Side-chain swaps in a minibinder against a cadherin domain-containing protein

The starting design is a helical minibinder of 87 residues, set against strands and loops of a cadherin domain-containing protein from a Fimbriimonadaceae bacterium. All structures and binding outcomes here are computed predictions, not measurements.

Target sequence: MKTWQVIAAASAVYLGGCAGFAAYVPDGNTNTGGTPLQCAAITLSTNTNPQAPQGSDTEEVLQITNGQVNTLHGRSPGDAVVTLSITGLPNGLGFTFADGETQPTRTVPLNSTWNEDIHYLPDGTIQPGDYQVTIRAQEQGCPAVTQNVTVSVIGGG

Starting design: SLAAIVAELQRRMPPVPAAVMERLLRLYVRLLRLELAAGDGDGDAEAEAIRAEYLSWSPEERRAYLNMSYFLEKRYRGSPDELIRAV

Computed backbone of the complex, before any changes:
Amino acid sequence: MKTWQVIAAASAVYLGGCAGFAAYVPDGNTNTGGTPLQCAAITLSTNTNPQAPQGSDTEEVLQITNGQVNTLHGRSPGDAVVTLSITGLPNGLGFTFADGETQPTRTVPLNSTWNEDIHYLPDGTIQPGDYQVTIRAQEQGCPAVTQNVTVSVIGGG
Amino acid sequence: SLAAIVAELQRRMPPVPAAVMERLLRLYVRLLRLELAAGDGDGDAEAEAIRAEYLSWSPEERRAYLNMSYFLEKRYRGSPDELIRAV
Repeated sequence: MKTWQVIAAASAVYLGGCAGFAAYVPDGNTNTGGTPLQCAAITLSTNTNPQAPQGSDTEEVLQITNGQVNTLHGRSPGDAVVTLSITGLPNGLGFTFADGETQPTRTVPLNSTWNEDIHYLPDGTIQPGDYQVTIRAQEQGCPAVTQNVTVSVIGGG
Repeated sequence: SLAAIVAELQRRMPPVPAAVMERLLRLYVRLLRLELAAGDGDGDAEAEAIRAEYLSWSPEERRAYLNMSYFLEKRYRGSPDELIRAV
């Protein structure tokens, strides 16, 4: 109800347009077939079926854990520096990481979990229904770790 | 200043060009002015005009507006006049 609260006030009356939109974030390295020995064991955990009312900010937490993979050659990996991104956003579904960032870099210390606030921002034009998106965390020179999420957009009201 | 706000938005949401961010920002402030003036004048016509402009944008521009709106609401919740004066 506050004036700064929701973008939906500008979108309160909507047309059911669903032009396909590839929500492209810059890819990290996509050319590796397997995890190199020096890549951190990144795991992701979050609500995999958030319920997101149209015109609202639906807040969730993405947990990013760095659980050491390999000390095989007497080297111990330290901090994991990962770039976060999301793919598969339909038209009318906004998304941000903490503080409005769309492609942040996070440093996750060894044996630690980083808690990232994430936000699903459906407008009034997105048709209610289920949408598959993919959250990615990628260390430079390593395969991306992904988490599939089904976003259930719920009619405003 | 406008330029400073645009630069901050661009740091958070690459690769949106500055000219696009300015256009998105101006619509956001136009809506903010309407909401702060609630109960005055013919707000329905202005709300319809704002909605029409938003709907005329590409899907990419609409998404950028949503992301910007989240950040601006968080950043300026206690100081909306600061944002209005800058734009």

The binder's fourth helix supplies most of the interface. Its Pro59 rests on target Asn91, Arg63 meets target Leu89 and Pro90, Leu66 covers target Gly94 and Asp123, and Asn67 hydrogen-bonds to the backbone of target Phe95. Further along, Tyr70 lies among target Asp57, Thr96, Asp99, Gly100, His119 and Leu121, while Lys74 forms a salt bridge with target Asp99. On the third helix, binder Tyr54 hydrogen-bonds to target Asp123. Binder Arg12, Met13 and Pro14 make a second patch along the target loop from Asp99 to Gln103. Each mutant is made from the best design so far, called the baseline, and compared with it.

(1) V16T+P59A changes binder Val16, a loop residue with no stable target contact, and Pro59, which rests on target Asn91. Predicted affinity for this mutant falls sharply, and the baseline stays. No reliable bound arrangement emerges. The proline ring may provide a useful contact or shape its helix, but the loss cannot be assigned to either swap alone.

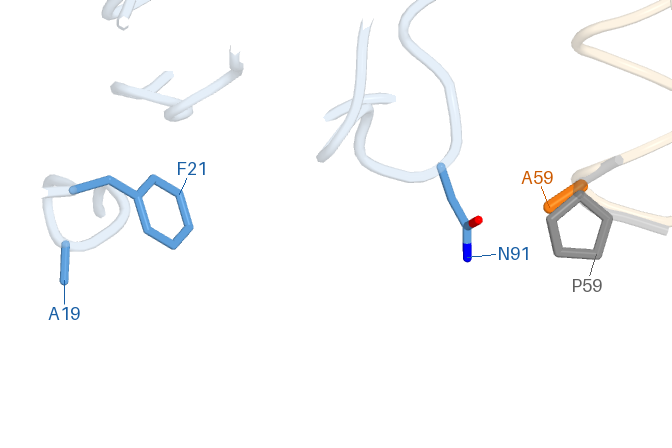
P59A is shown with target Ala19, Phe21 and Asn91, with the old side chain in gray, the new one in orange and target residues in blue. Throughout, dashed lines are the polar contacts of just the one model drawn; a bond that most other predictions lack is treated as absent in the text.

(2) L2E+M13S alters binder Leu2, which has no lasting contact with the target, and Met13, which lies against target Thr102. The computed verdict is an improved binder, and both swaps enter the baseline. Glu2 stays out of the interface, while Ser13 grazes target Gly100 and Thr102. The binder shifts, and its Tyr54 stops packing against target Asp123. A small polar residue may suit this polar target loop better than methionine, although the two swaps are not separated.

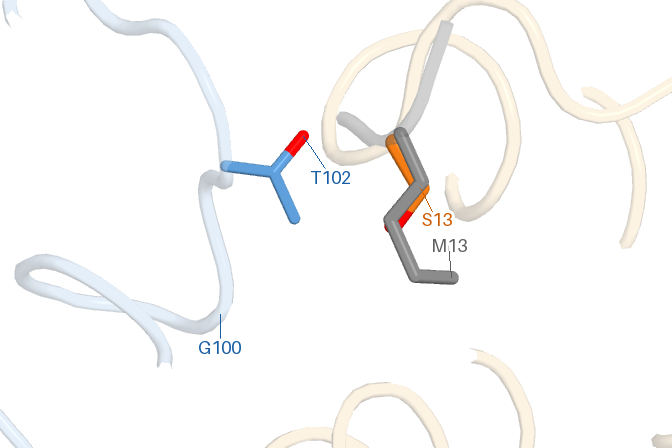
M13S is shown beside target Gly100 and Thr102.

(3) P14M replaces a binder loop proline that lightly touches target Thr102 and Gln103. The prediction is a large regression from the baseline, so Pro14 stays. Met14 only brushes target Gly100 and Thr102. In the shifted pose, binder Tyr54 and Leu55 gain packing against target Asp123 and Thr125, but binder Arg12 loses its packing on target Glu101 and its hydrogen bonds to Thr102. Proline's rigidity probably helps hold Arg12 in register with the target loop.

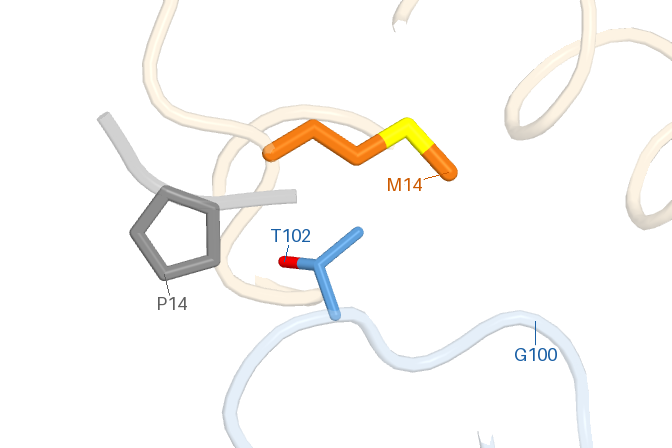
P14M is shown with target Gly100 and Thr102.

(4) S13Y+Y65V changes binder Ser13, which grazes target Gly100 and Thr102, and Tyr65, a fourth-helix residue without a stable target contact. The pair gives a much worse predicted binder and is dropped. Val65 makes no lasting contact, whereas Tyr13 presses against both target residues and hydrogen-bonds to the Gly100 backbone. However, the binder moves, its Arg12 loses the backbone-to-backbone bond with target Thr102, and its Tyr70 and Glu73 lose packing on target Asp57 and Trp4. The bulky ring may displace more useful contacts than it adds, though Y65V could also contribute.

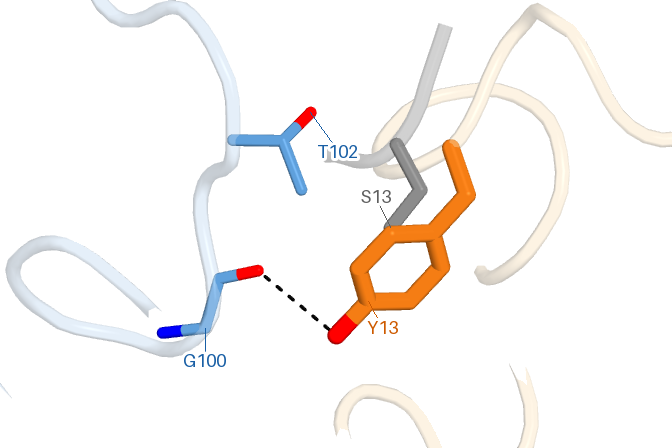
S13Y is shown next to target Gly100 and Thr102.

(5) L55R replaces a leucine on the binder's third helix that just reaches target Thr125. With this swap, recognition of the target is expected to deteriorate greatly, and Leu55 is kept. The mutant cannot be placed with confidence, so no contacts explain the loss. One possibility is that a long, charged side chain fits poorly where leucine offers a compact nonpolar surface.

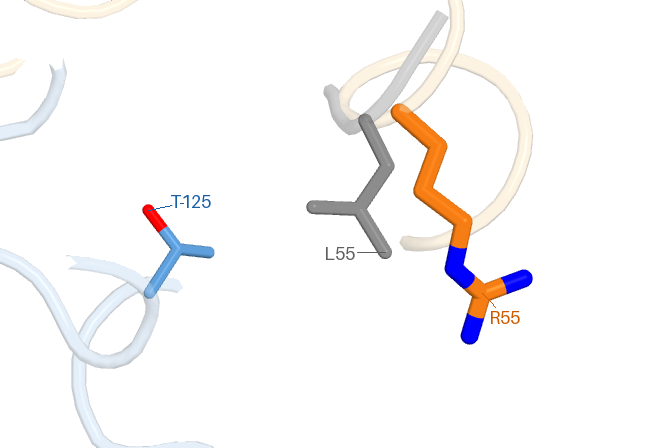
L55R is laid onto the earlier design's pose, beside target Thr125.

(6) D40G+R62K alters binder Asp40, in a loop with no stable target contact, and Arg62, which brushes target Thr125 from the fourth helix. Predicted affinity goes up, and both swaps are carried forward. Gly40 remains out of contact, and Lys62 lightly touches target Tyr14 and Asn91. As the pose adjusts, binder Glu35 packs against target Ile7 and binder Tyr54 again packs against target Asp123. Binder Arg63 trades a hydrogen bond to the backbone of target Leu93 for packing on that residue. The benefit may come from this reseating, which either swap could cause.

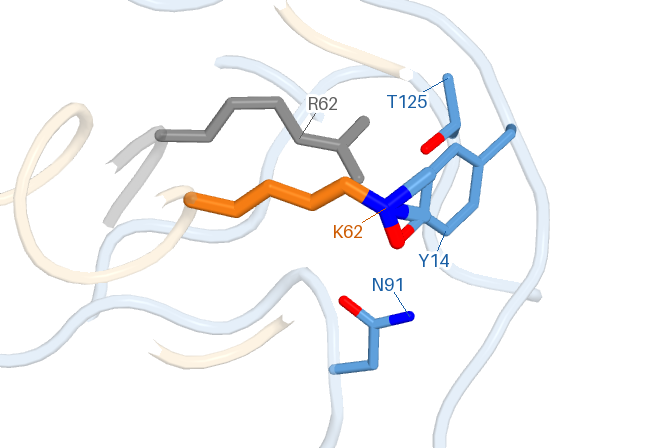
R62K is shown with target Tyr14, Asn91 and Thr125.

(7) E35A+R77N changes binder Glu35, which leans on target Ile7 from the second helix, and Arg77, a loop residue skimming target Trp4. The modelled verdict is a severely impaired binder, and neither swap is kept. The pose moves, Ala35 only grazes target Thr3, and Asn77 has no steady partner. Shortening both side chains may weaken contact with the target's N-terminal segment, or removing their charges may unsettle the binder itself.

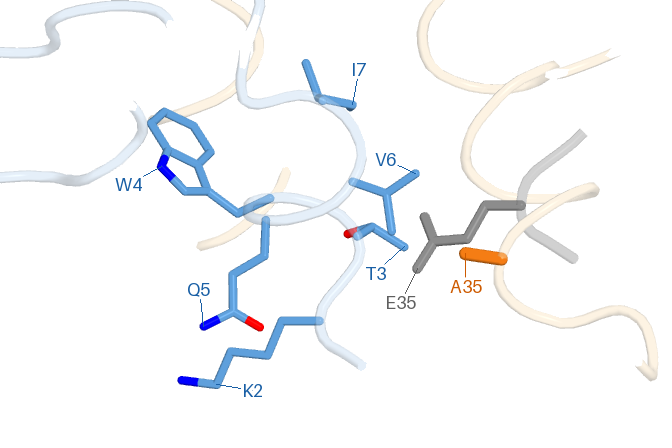
E35A is shown with the target stretch from Lys2 to Ile7.

(8) K62R+R77G restores arginine at binder position 62, where lysine lightly touches target Tyr14 and Asn91, and removes the binder Arg77 side chain that skims target Trp4. The prediction is a regression, leaving the baseline in place. In a shifted pose, Arg62 brushes target Asn91 and Thr125, and Gly77 makes no stable contact. This fits a preference for lysine at 62, but it equally fits a role for Arg77, which the previous mutant also lacks.

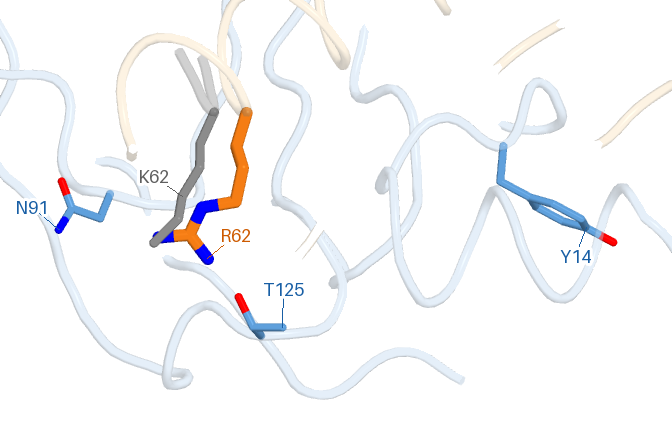
K62R is shown among target Tyr14, Asn91 and Thr125.

(9) P15D replaces a binder loop proline that has no lasting target contact. The swap gives a better predicted binder and joins the baseline. Asp15 just reaches target Gln103. The binder resettles so that its Arg12 gains packing against target Gly100, while its Leu31 and Glu35 lose theirs against target Ile7. A polar, less constrained residue may let the loop fit the target more closely, and that packing against Ile7 appears dispensable.

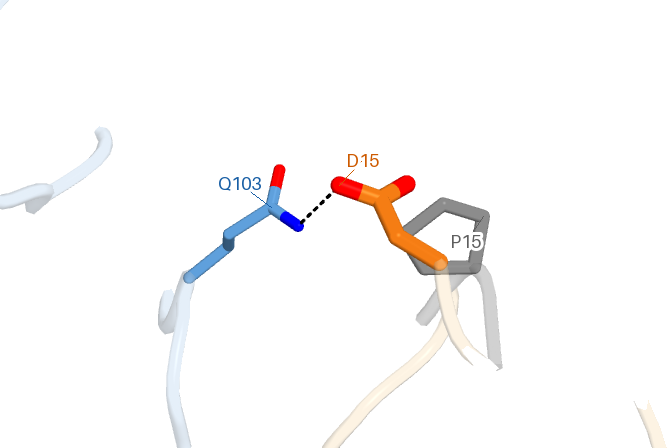
P15D is shown beside target Gln103.

(10) S13G removes the side chain of binder Ser13, which lightly touches target Gly100 and Thr102. With this swap, predicted recognition deteriorates greatly, so serine stays. The Gly13 backbone hydrogen-bonds to target Thr102, and binder Pro14 packs there too. Yet the pose shifts, binder Arg12 loses its packing on target Gly100 and Glu101, and binder Arg63 loses its hydrogen bond to the backbone of target Pro90. Glycine may loosen the loop too much. Taken with methionine and tyrosine, it suggests that this position needs a side chain, but a small one.

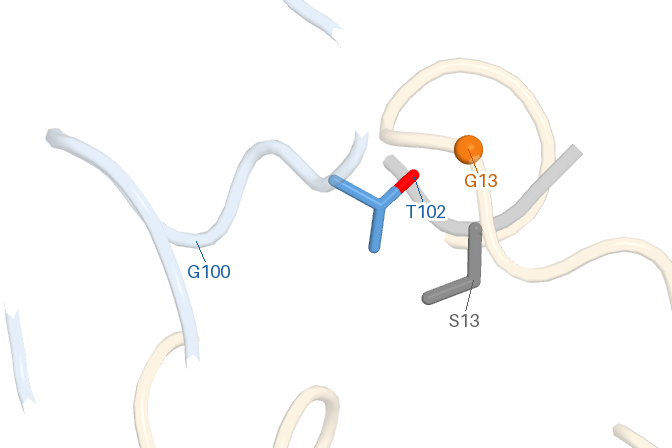
S13G is shown with target Gly100 and Thr102.

(11) L66I swaps the binder leucine covering target Gly94 and Asp123 for its isomer. Predicted affinity stays about the same, and Leu66 is retained. With a shift in pose, Ile66 keeps both contacts and adds target Gly92 and Leu121. Either aliphatic shape seems able to cover the surface that glycine leaves open on the target strand, and the extra contacts bring no clear gain.

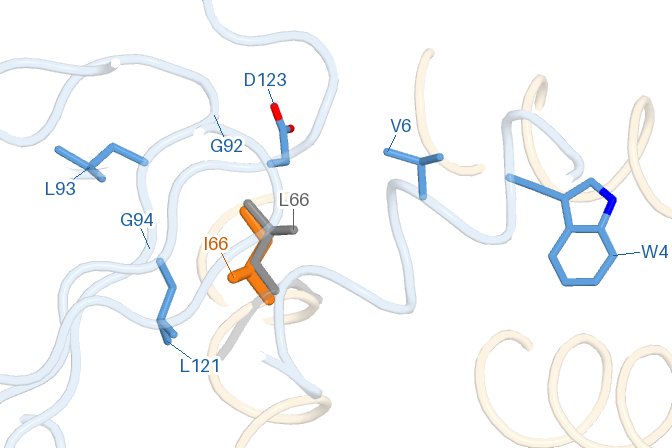
L66I is shown with target residues including Gly92, Gly94, Leu121 and Asp123.

(12) Y65F removes the hydroxyl from binder Tyr65, which has no stable target contact. The computed verdict is an equivalent binder, and the baseline is unchanged. Phe65 packs against target Ile7, binder Tyr28 meets target Thr3, and binder Leu31 meets target Thr3 and Val6. The hydroxyl seems unnecessary, and added packing on the target's N-terminal segment appears to count for little.

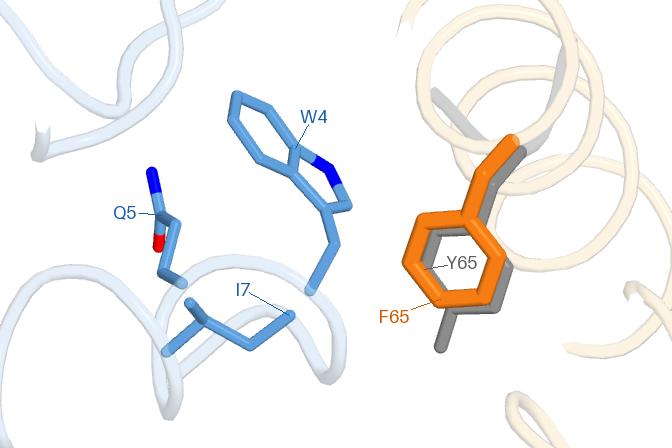
Y65F is shown with target Trp4, Gln5 and Ile7.

(13) D15Y+N67D changes binder Asp15, which grazes target Gln103, and binder Asn67, which hydrogen-bonds to the backbone of target Phe95 and rests on Thr96. The prediction is a large regression from the baseline, and the pair is discarded. No dependable pose is found. Aspartate lacks the amide hydrogen-bond donor of asparagine and would bring negative charge to an already acidic site. That is a plausible cause, but the loss of the favorable Asp15 may matter as well.

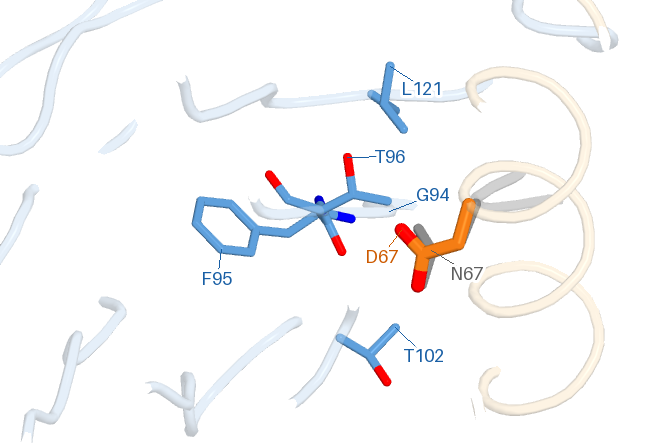
N67D is laid onto the earlier design's pose, with target Gly94, Phe95, Thr96, Thr102 and Leu121.

(14) K62L replaces binder Lys62, which now just touches target Asn91. The swap gives a far worse predicted binder, so lysine remains. The mutant has no reliable placement, and so light a contact does not explain so large a loss. Positive charge or a flexible polar tip may matter here, since designs with either lysine or arginine can adopt a defined pose.

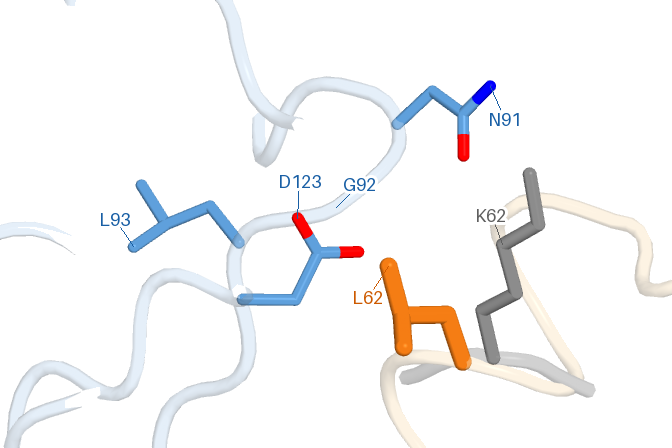
K62L is laid onto the earlier design's pose, with target Asn91, Gly92, Leu93 and Asp123.

(15) E73G removes the side chain of binder Glu73, a fourth-helix residue with no steady target contact in the baseline. Recognition is expected to continue essentially unaltered, and the swap is not adopted. Gly73 also makes no stable contact, although a shift brings binder Leu31 and Glu35 against target Trp4. Again, extra contact with that segment seems to offer little.

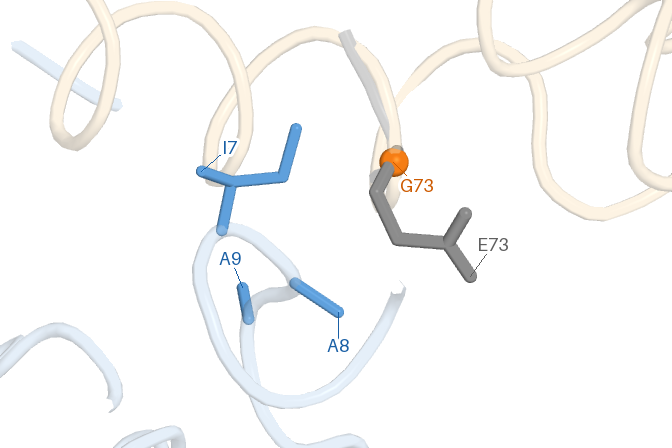
E73G is shown with target Ile7, Ala8 and Ala9.

The best design overall is the ninth mutant, which carries L2E+M13S+P15D+D40G+R62K. It is predicted to bind far better than the starting design, and its interface is modelled with confidence.

Final design: SEAAIVAELQRRSPDVPAAVMERLLRLYVRLLRLELAAGGGDGDAEAEAIRAEYLSWSPEEKRAYLNMSYFLEKRYRGSPDELIRAV

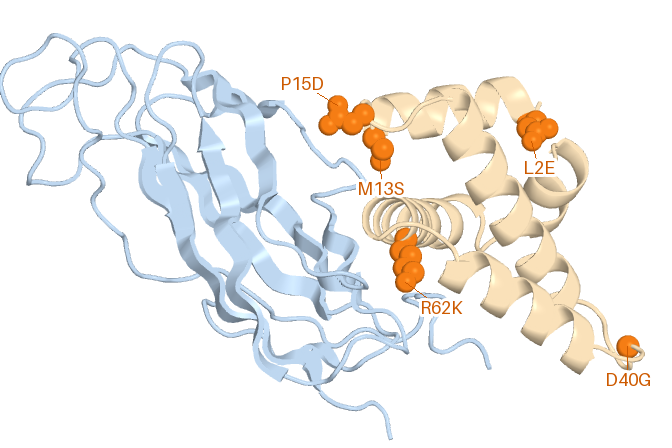
The final complex is shown with the target in pale blue, the binder in pale orange and the side chains that differ from the start as orange spheres.

For this target, the predictions favor a binder that lays a helix along the stretch from target Leu89 to Gly100. On that helix, Arg63 and Asn67 supply hydrogen bonds to the target backbone, leucine or isoleucine at 66 covers target Gly94, Tyr70 provides broad aromatic packing and a hydrogen bond to target His119, and Lys74 pairs with target Asp99. Binder Tyr54, Leu55 and Pro59 add contacts with target Asp123, Thr125 and Asn91, while binder Arg12 grips the target loop from Asp99 to Thr102. The roles of Arg12, Tyr54, Arg63, Tyr70 and Lys74 are inferred from modelled contacts, as none is swapped.

In the binder loop after Arg12, the predictions favor a small serine at 13, a rigid proline at 14 and aspartate at 15, and on the fourth helix they lean toward lysine at 62. They disfavor glycine at 13, methionine at 14, arginine at 55 and leucine at 62. Paired swaps also suggest caution over bulk at 13, an acid at 67 and the loss of Pro59 or Arg77. Added contacts offer no predicted gain when they loosen Arg12 or merely extend packing onto the target's N-terminal segment.